Client: The target is a DUF952 domain-containing protein: MALIFHLTYKDAWEAAKPTGEYAAPSLVEEGFIHCSKDIPQLLKVSARLYPGDANLLVLDVDLDKLNSPIKEEPSRSGEIYPHIYGMLNADAVVRERVLKVDADGQHFLEV

The starting antibody Fv, numbered sequentially along each chain, is: VH: QVQLKESGPGLVAPSQSLSITCTVSGFSLTDSFFNWVRQPPGKGLEWLGMILSNGLTLYNSALKSRLSISKDNSKSQVFLKMNSLHTDDTARYYCARSGRVRFKYWGQGTTLTVSS VL: DIQMTQSPASLSASVGETVTITCRASGNIYGRVAWYQQKQGKSPQLLVYYASNLADGVPSRFSGSGSGTQYSLKINSLQPEDFGSYYCQHSYILPFTFGGGTKLEIK

Consultant: All structures and binding outcomes here are computed from modelled interfaces, not measured.

Client: The first step is heavy p.Phe33Arg/heavy p.Leu56Tyr/light p.Tyr30Asp. What happens?

Consultant: Heavy Phe33 rests on target Val28, Glu30 and Gly31, heavy Leu56 on target Leu27 and Gly86, and light Tyr30 on target Tyr9. Predicted affinity falls sharply. No reliable pose emerges, so the blame cannot be divided.

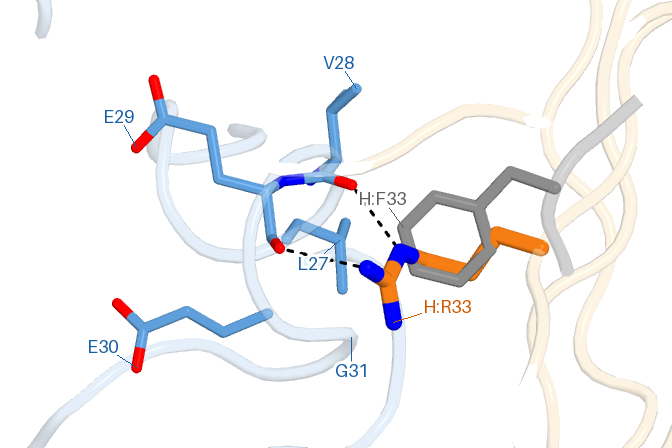
Heavy p.Phe33Arg beside target Leu27 to Gly31, with the old side chain gray, the new orange and the target blue. Dashes in these pictures mark polar contacts in a single prediction; the text counts only contacts that most of the models share.

Client: What about heavy p.Phe33Met alone?

Consultant: This replaces the ring lying across target Val28, Glu30 and Gly31, and it comes out behind in the prediction. Methionine keeps only Val28, and heavy Leu56 loses target Leu27. A flexible chain probably covers this stretch less well than a flat ring.

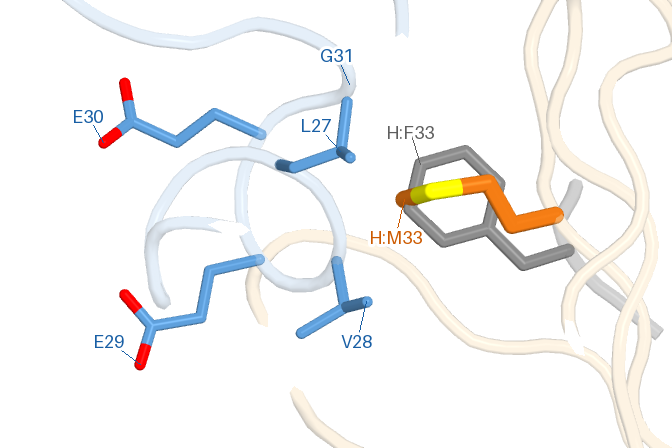
Heavy p.Phe33Met beside target Leu27 to Gly31.

Client: And heavy p.Phe33Leu?

Consultant: Replacing the same ring with a branched side chain is predicted to impair binding severely. The model finds no dependable placement. Hydrophobicity alone seems insufficient here, so Phe33 stays.

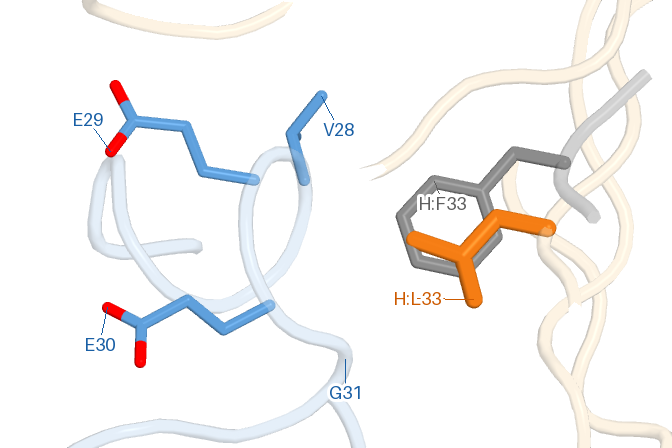
Heavy p.Phe33Leu beside target Val28 to Gly31.

Client: How does light p.Tyr30Arg fare?

Consultant: The tyrosine, in CDR-L1, touches only target Tyr9. Predicted affinity rises, and this becomes the working design. Arginine keeps that contact and adds a salt bridge to target Asp11, the likely source of the gain. Light Ile93 also reaches target Ala15, while light Tyr92 leaves target Ala12.

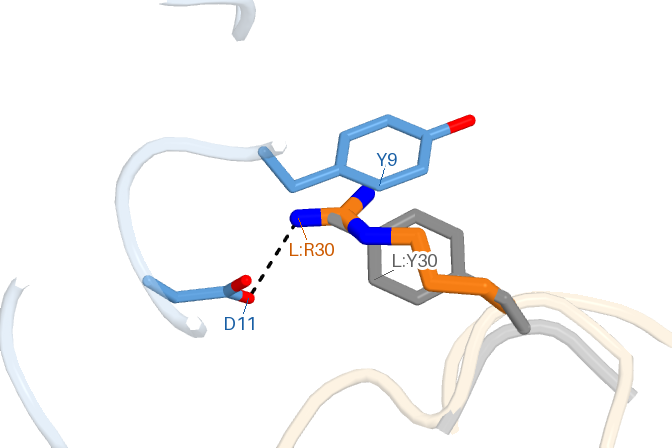
Light p.Tyr30Arg with target Tyr9 and Asp11.

Client: Then light p.Arg30Gly?

Consultant: That removes the side chain engaging target Tyr9 and Asp11. It comes out far behind in the prediction. Glycine holds neither, and light Tyr92 also loses Asp11. New contacts with target Ala12 and Ala23 elsewhere apparently cannot compensate, so Arg30 is kept.

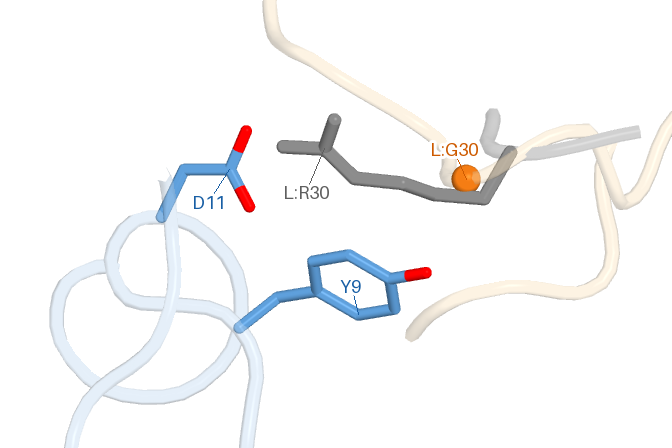
Light p.Arg30Gly with target Tyr9 and Asp11.

Client: What does light p.Arg32Tyr do?

Consultant: This arginine leans on target Pro25 and forms a salt bridge with target Glu29. The swap is predicted to improve binding and joins the working design. Tyrosine keeps Pro25, while heavy Arg102 takes over the bridge and heavy Phe33 also meets Glu29. Aromatic rings sit well against proline, which may explain the gain when the acid still has a partner.

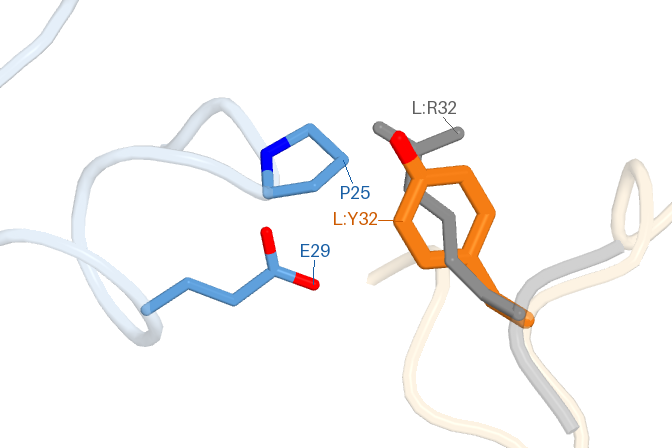
Light p.Arg32Tyr with target Pro25 and Glu29.

Client: Suppose we make light p.Tyr92Phe?

Consultant: This CDR-L3 tyrosine hydrogen-bonds to target Asp11 and also touches target Ala12 and Pro25. Predicted affinity falls. Phenylalanine keeps Ala12 and Pro25 and picks up target Tyr9, but loses Asp11. The missing hydroxyl seems costly in this setting, and the working design is unchanged.

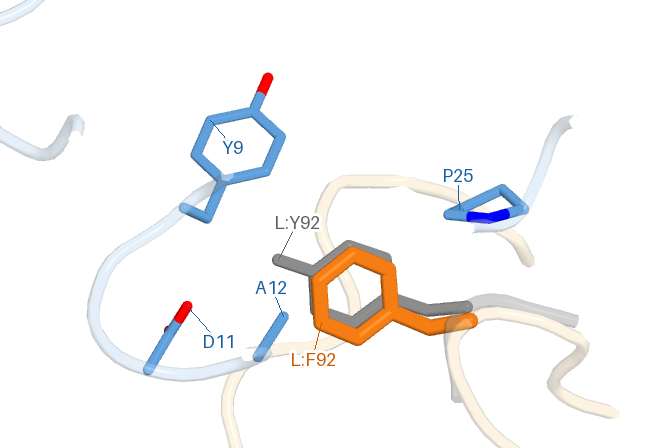
Light p.Tyr92Phe with target Tyr9, Asp11, Ala12 and Pro25.

Client: How about heavy p.Met50Trp?

Consultant: The methionine, in CDR-H2, sits against target Val28. The swap comes out behind in the prediction. Tryptophan adds target Ala23 and Leu27, but the pose moves, and heavy Phe33 trades target Val28, Glu29 and Glu30 for Leu27. The bulky ring probably disturbs a good fit, so Met50 stays.

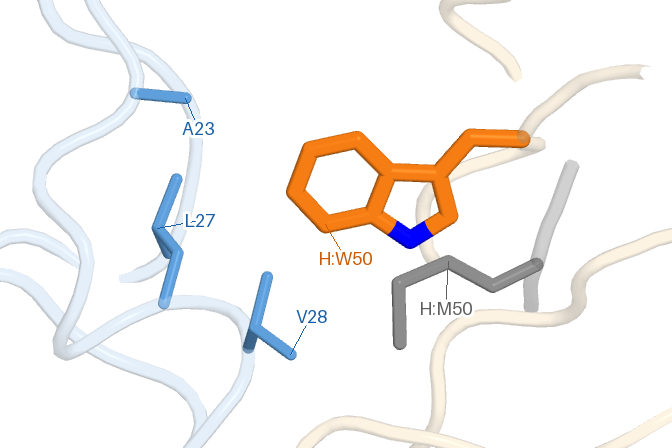
Heavy p.Met50Trp with target Ala23, Leu27 and Val28.

Client: What comes of heavy p.Val101Ala/light p.Phe96Leu?

Consultant: Heavy Val101 has no lasting target contact, and light Phe96 presses on target Val28. Predicted affinity rises, and both swaps are carried forward. Ala101 also lacks a stable contact, Leu96 only grazes Val28, and heavy Arg102 loses its bridge to target Glu29. However, light Leu94 now reaches target Ala23 and Met87. Smaller side chains may let the loops settle differently, though neither swap can be credited alone.

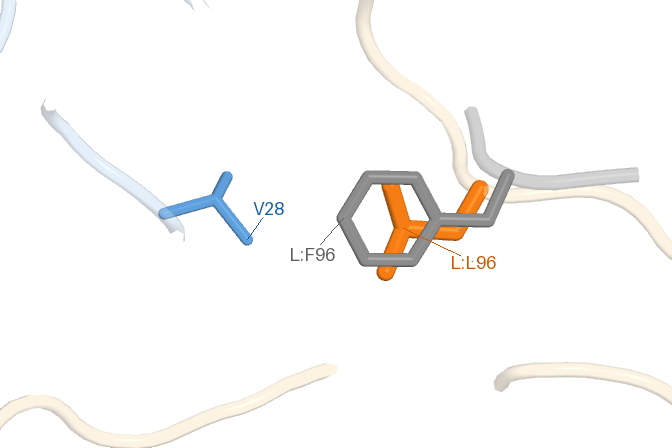
Light p.Phe96Leu with target Val28.

Client: And heavy p.Phe33Leu/light p.Tyr32Leu/light p.Tyr92Ser?

Consultant: Heavy Phe33 now spans target Val28 to Gly31, light Tyr32 touches target Pro25, and light Tyr92 meets target Asp11, Ala12 and Pro25. The set is predicted to impair binding greatly and is dropped. Leu33 loses Val28, Leu32 keeps Pro25, and Ser92 merely brushes target Ala23 and Pro25. Removing these rings probably thins the packing, and Leu33 already fared badly alone.

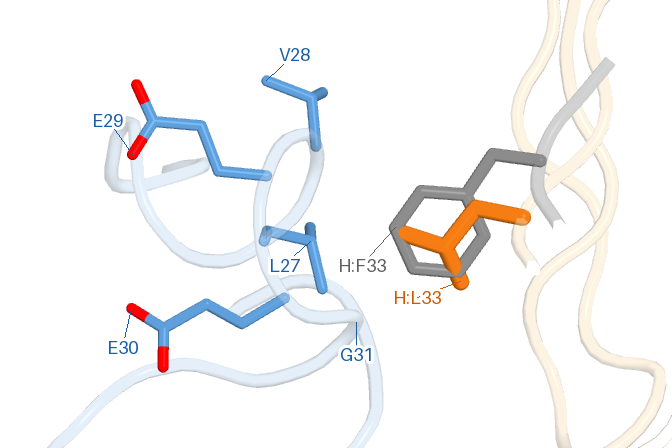
Heavy p.Phe33Leu beside target Leu27 to Gly31.

Client: Where does heavy p.Phe33Tyr/heavy p.Leu56Phe/heavy p.Arg100Phe land?

Consultant: Heavy Phe33 covers target Val28 to Gly31, heavy Leu56 touches target Leu27 and Gly86, and heavy Arg100 skims target Glu29 and Glu30. It lands behind the working design in the prediction. Tyr33 hydrogen-bonds to the Glu30 backbone but loses Val28 and Glu29, Phe56 moves to target Met87, and Phe100 hardly meets Glu29. The lost packing may outweigh the new bond, but the effects cannot be separated.

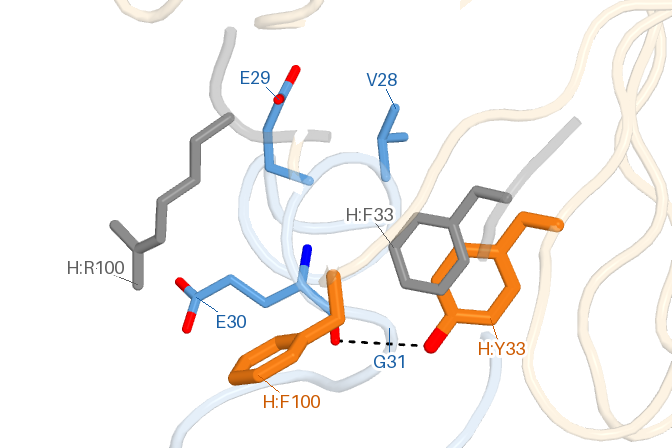
Heavy p.Phe33Tyr/heavy p.Arg100Phe beside target Val28 to Gly31.

Client: What about heavy p.Leu56Val/heavy p.Gly99Glu/light p.Tyr92Phe?

Consultant: Heavy Leu56 touches target Leu27 and Gly86, heavy Gly99 grazes target Glu29, and light Tyr92 bonds to target Asp11 while resting on Ala12 and Pro25. The set comes out ahead in the prediction and becomes the working design. Val56 keeps only Gly86, Glu99 has no persistent contact, and Phe92 again trades Asp11 for target Tyr9. Heavy Leu52 gains target Gly31, and light Leu96 firms up on target Val28. Phe92 alone was unfavorable earlier, so its surroundings probably matter, but the contacts do not clearly explain the gain.

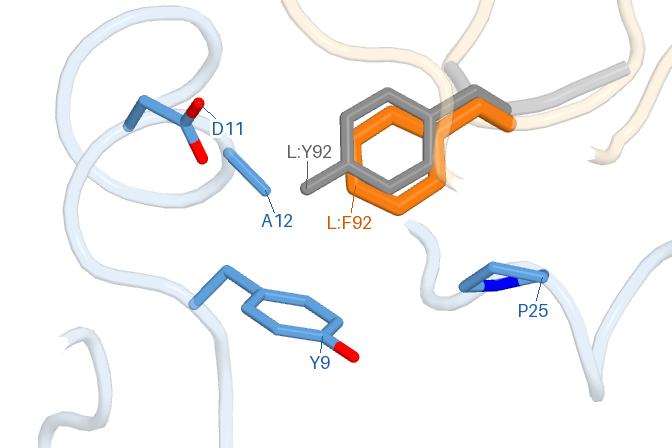
Light p.Tyr92Phe with target Tyr9, Asp11, Ala12 and Pro25.

Client: How does heavy p.Arg100Gln/heavy p.Ala101Trp/light p.Phe92Ile compare?

Consultant: Heavy Arg100 skims target Glu29 and Glu30, heavy Ala101 skims target Val28 and Glu29, and light Phe92 lies on target Tyr9, Ala12 and Pro25. Predicted affinity falls steeply, so none is kept. Gln100 stays marginal and Trp101 hydrogen-bonds to Glu29, but Ile92 loses Pro25, light Tyr32 loses Glu29 and light Leu96 loses Val28. Crowding by tryptophan, the missing ring at 92, or both could be responsible.

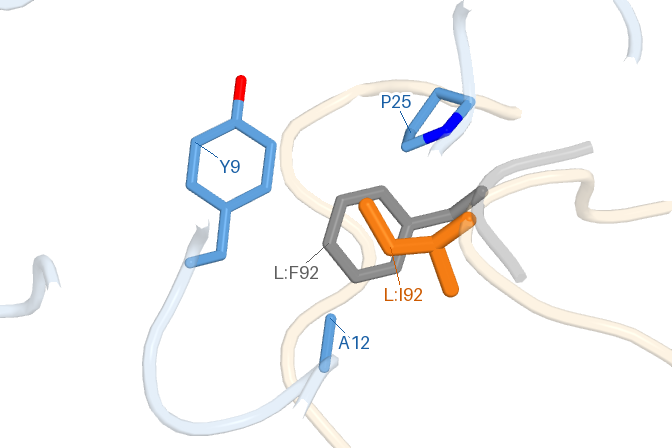
Light p.Phe92Ile with target Tyr9, Ala12 and Pro25.

Client: And heavy p.Arg100Asn by itself?

Consultant: This CDR-H3 arginine only brushes target Glu29 and Glu30. Predicted affinity is about level, and the working design stands. Asparagine just grazes Glu29, suggesting that the positive charge contributes little despite the nearby acids.

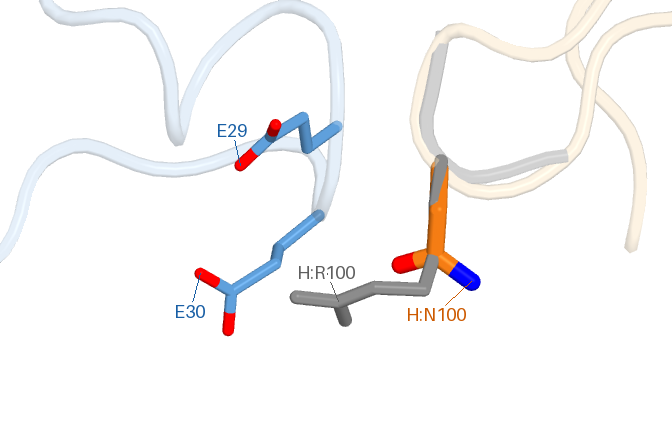
Heavy p.Arg100Asn with target Glu29 and Glu30.

Client: What happens with light p.Tyr50Phe?

Consultant: This CDR-L2 tyrosine rests on target Glu29 and hydrogen-bonds to it. The prediction is essentially unchanged, and Tyr50 stays. Phenylalanine makes no consistent contact, and light Leu96 loses target Val28. The bond may do little more than replace one to water, though the contacts do not explain why these losses are tolerated.

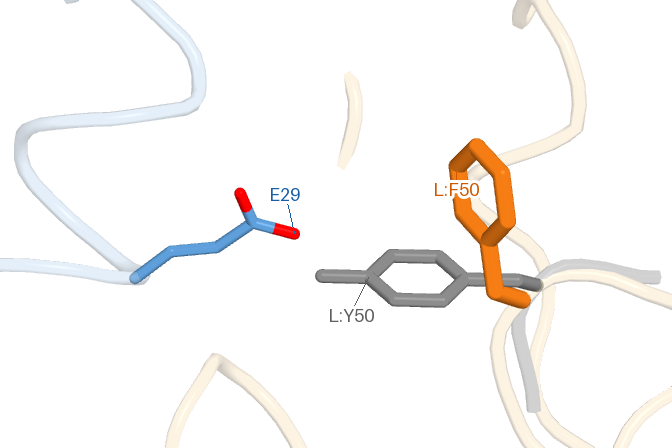
Light p.Tyr50Phe with target Glu29.

Client: Which design is best overall?

Consultant: The one from step twelve, which comes out far ahead of the start in the prediction, with a confidently modelled interface. It carries heavy p.Leu56Val/p.Gly99Glu/p.Val101Ala and light p.Tyr30Arg/p.Arg32Tyr/p.Tyr92Phe/p.Phe96Leu.

Its sequence is: VH: QVQLKESGPGLVAPSQSLSITCTVSGFSLTDSFFNWVRQPPGKGLEWLGMILSNGVTLYNSALKSRLSISKDNSKSQVFLKMNSLHTDDTARYYCARSERARFKYWGQGTTLTVSS VL: DIQMTQSPASLSASVGETVTITCRASGNIRGYVAWYQQKQGKSPQLLVYYASNLADGVPSRFSGSGSGTQYSLKINSLQPEDFGSYYCQHSFILPLTFGGGTKLEIK

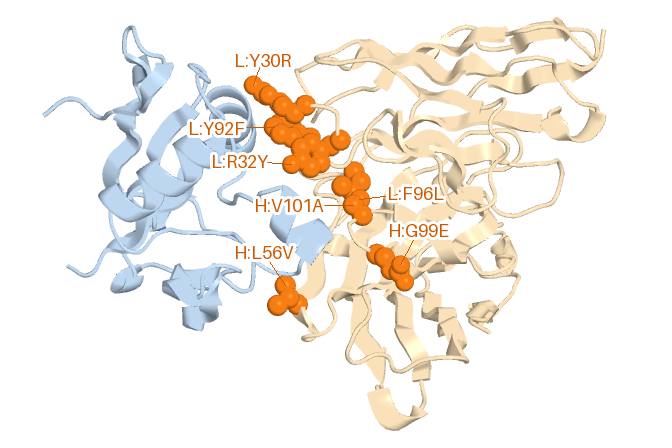
The final complex, with the target pale blue, the binder pale orange and changed side chains as orange spheres.

Client: So what does this target want from a binder?

Consultant: The predictions favor hydrophobic cover over target Leu27 to Gly31, with phenylalanine at heavy 33 and methionine rather than tryptophan at heavy 50. Aliphatic side chains at heavy 52, 56 and 58 and light 94 and 96 extend that cover toward target Ala23, Gly86 and Met87.

They also favor arginine at light 30, serving both target Tyr9 and Asp11, and aromatic rings at light 32 and 92 around target Pro25. Heavy Lys64 pairs with target Glu21 in the model, though no swap tests it. Neither the charge at heavy 100 nor the hydroxyl at light 50 looks essential.

The predictions argue against replacing heavy Phe33, stripping the side chain from light 30, or adding bulk at heavy 50. Combinations that remove the ring at light 92 also fare badly.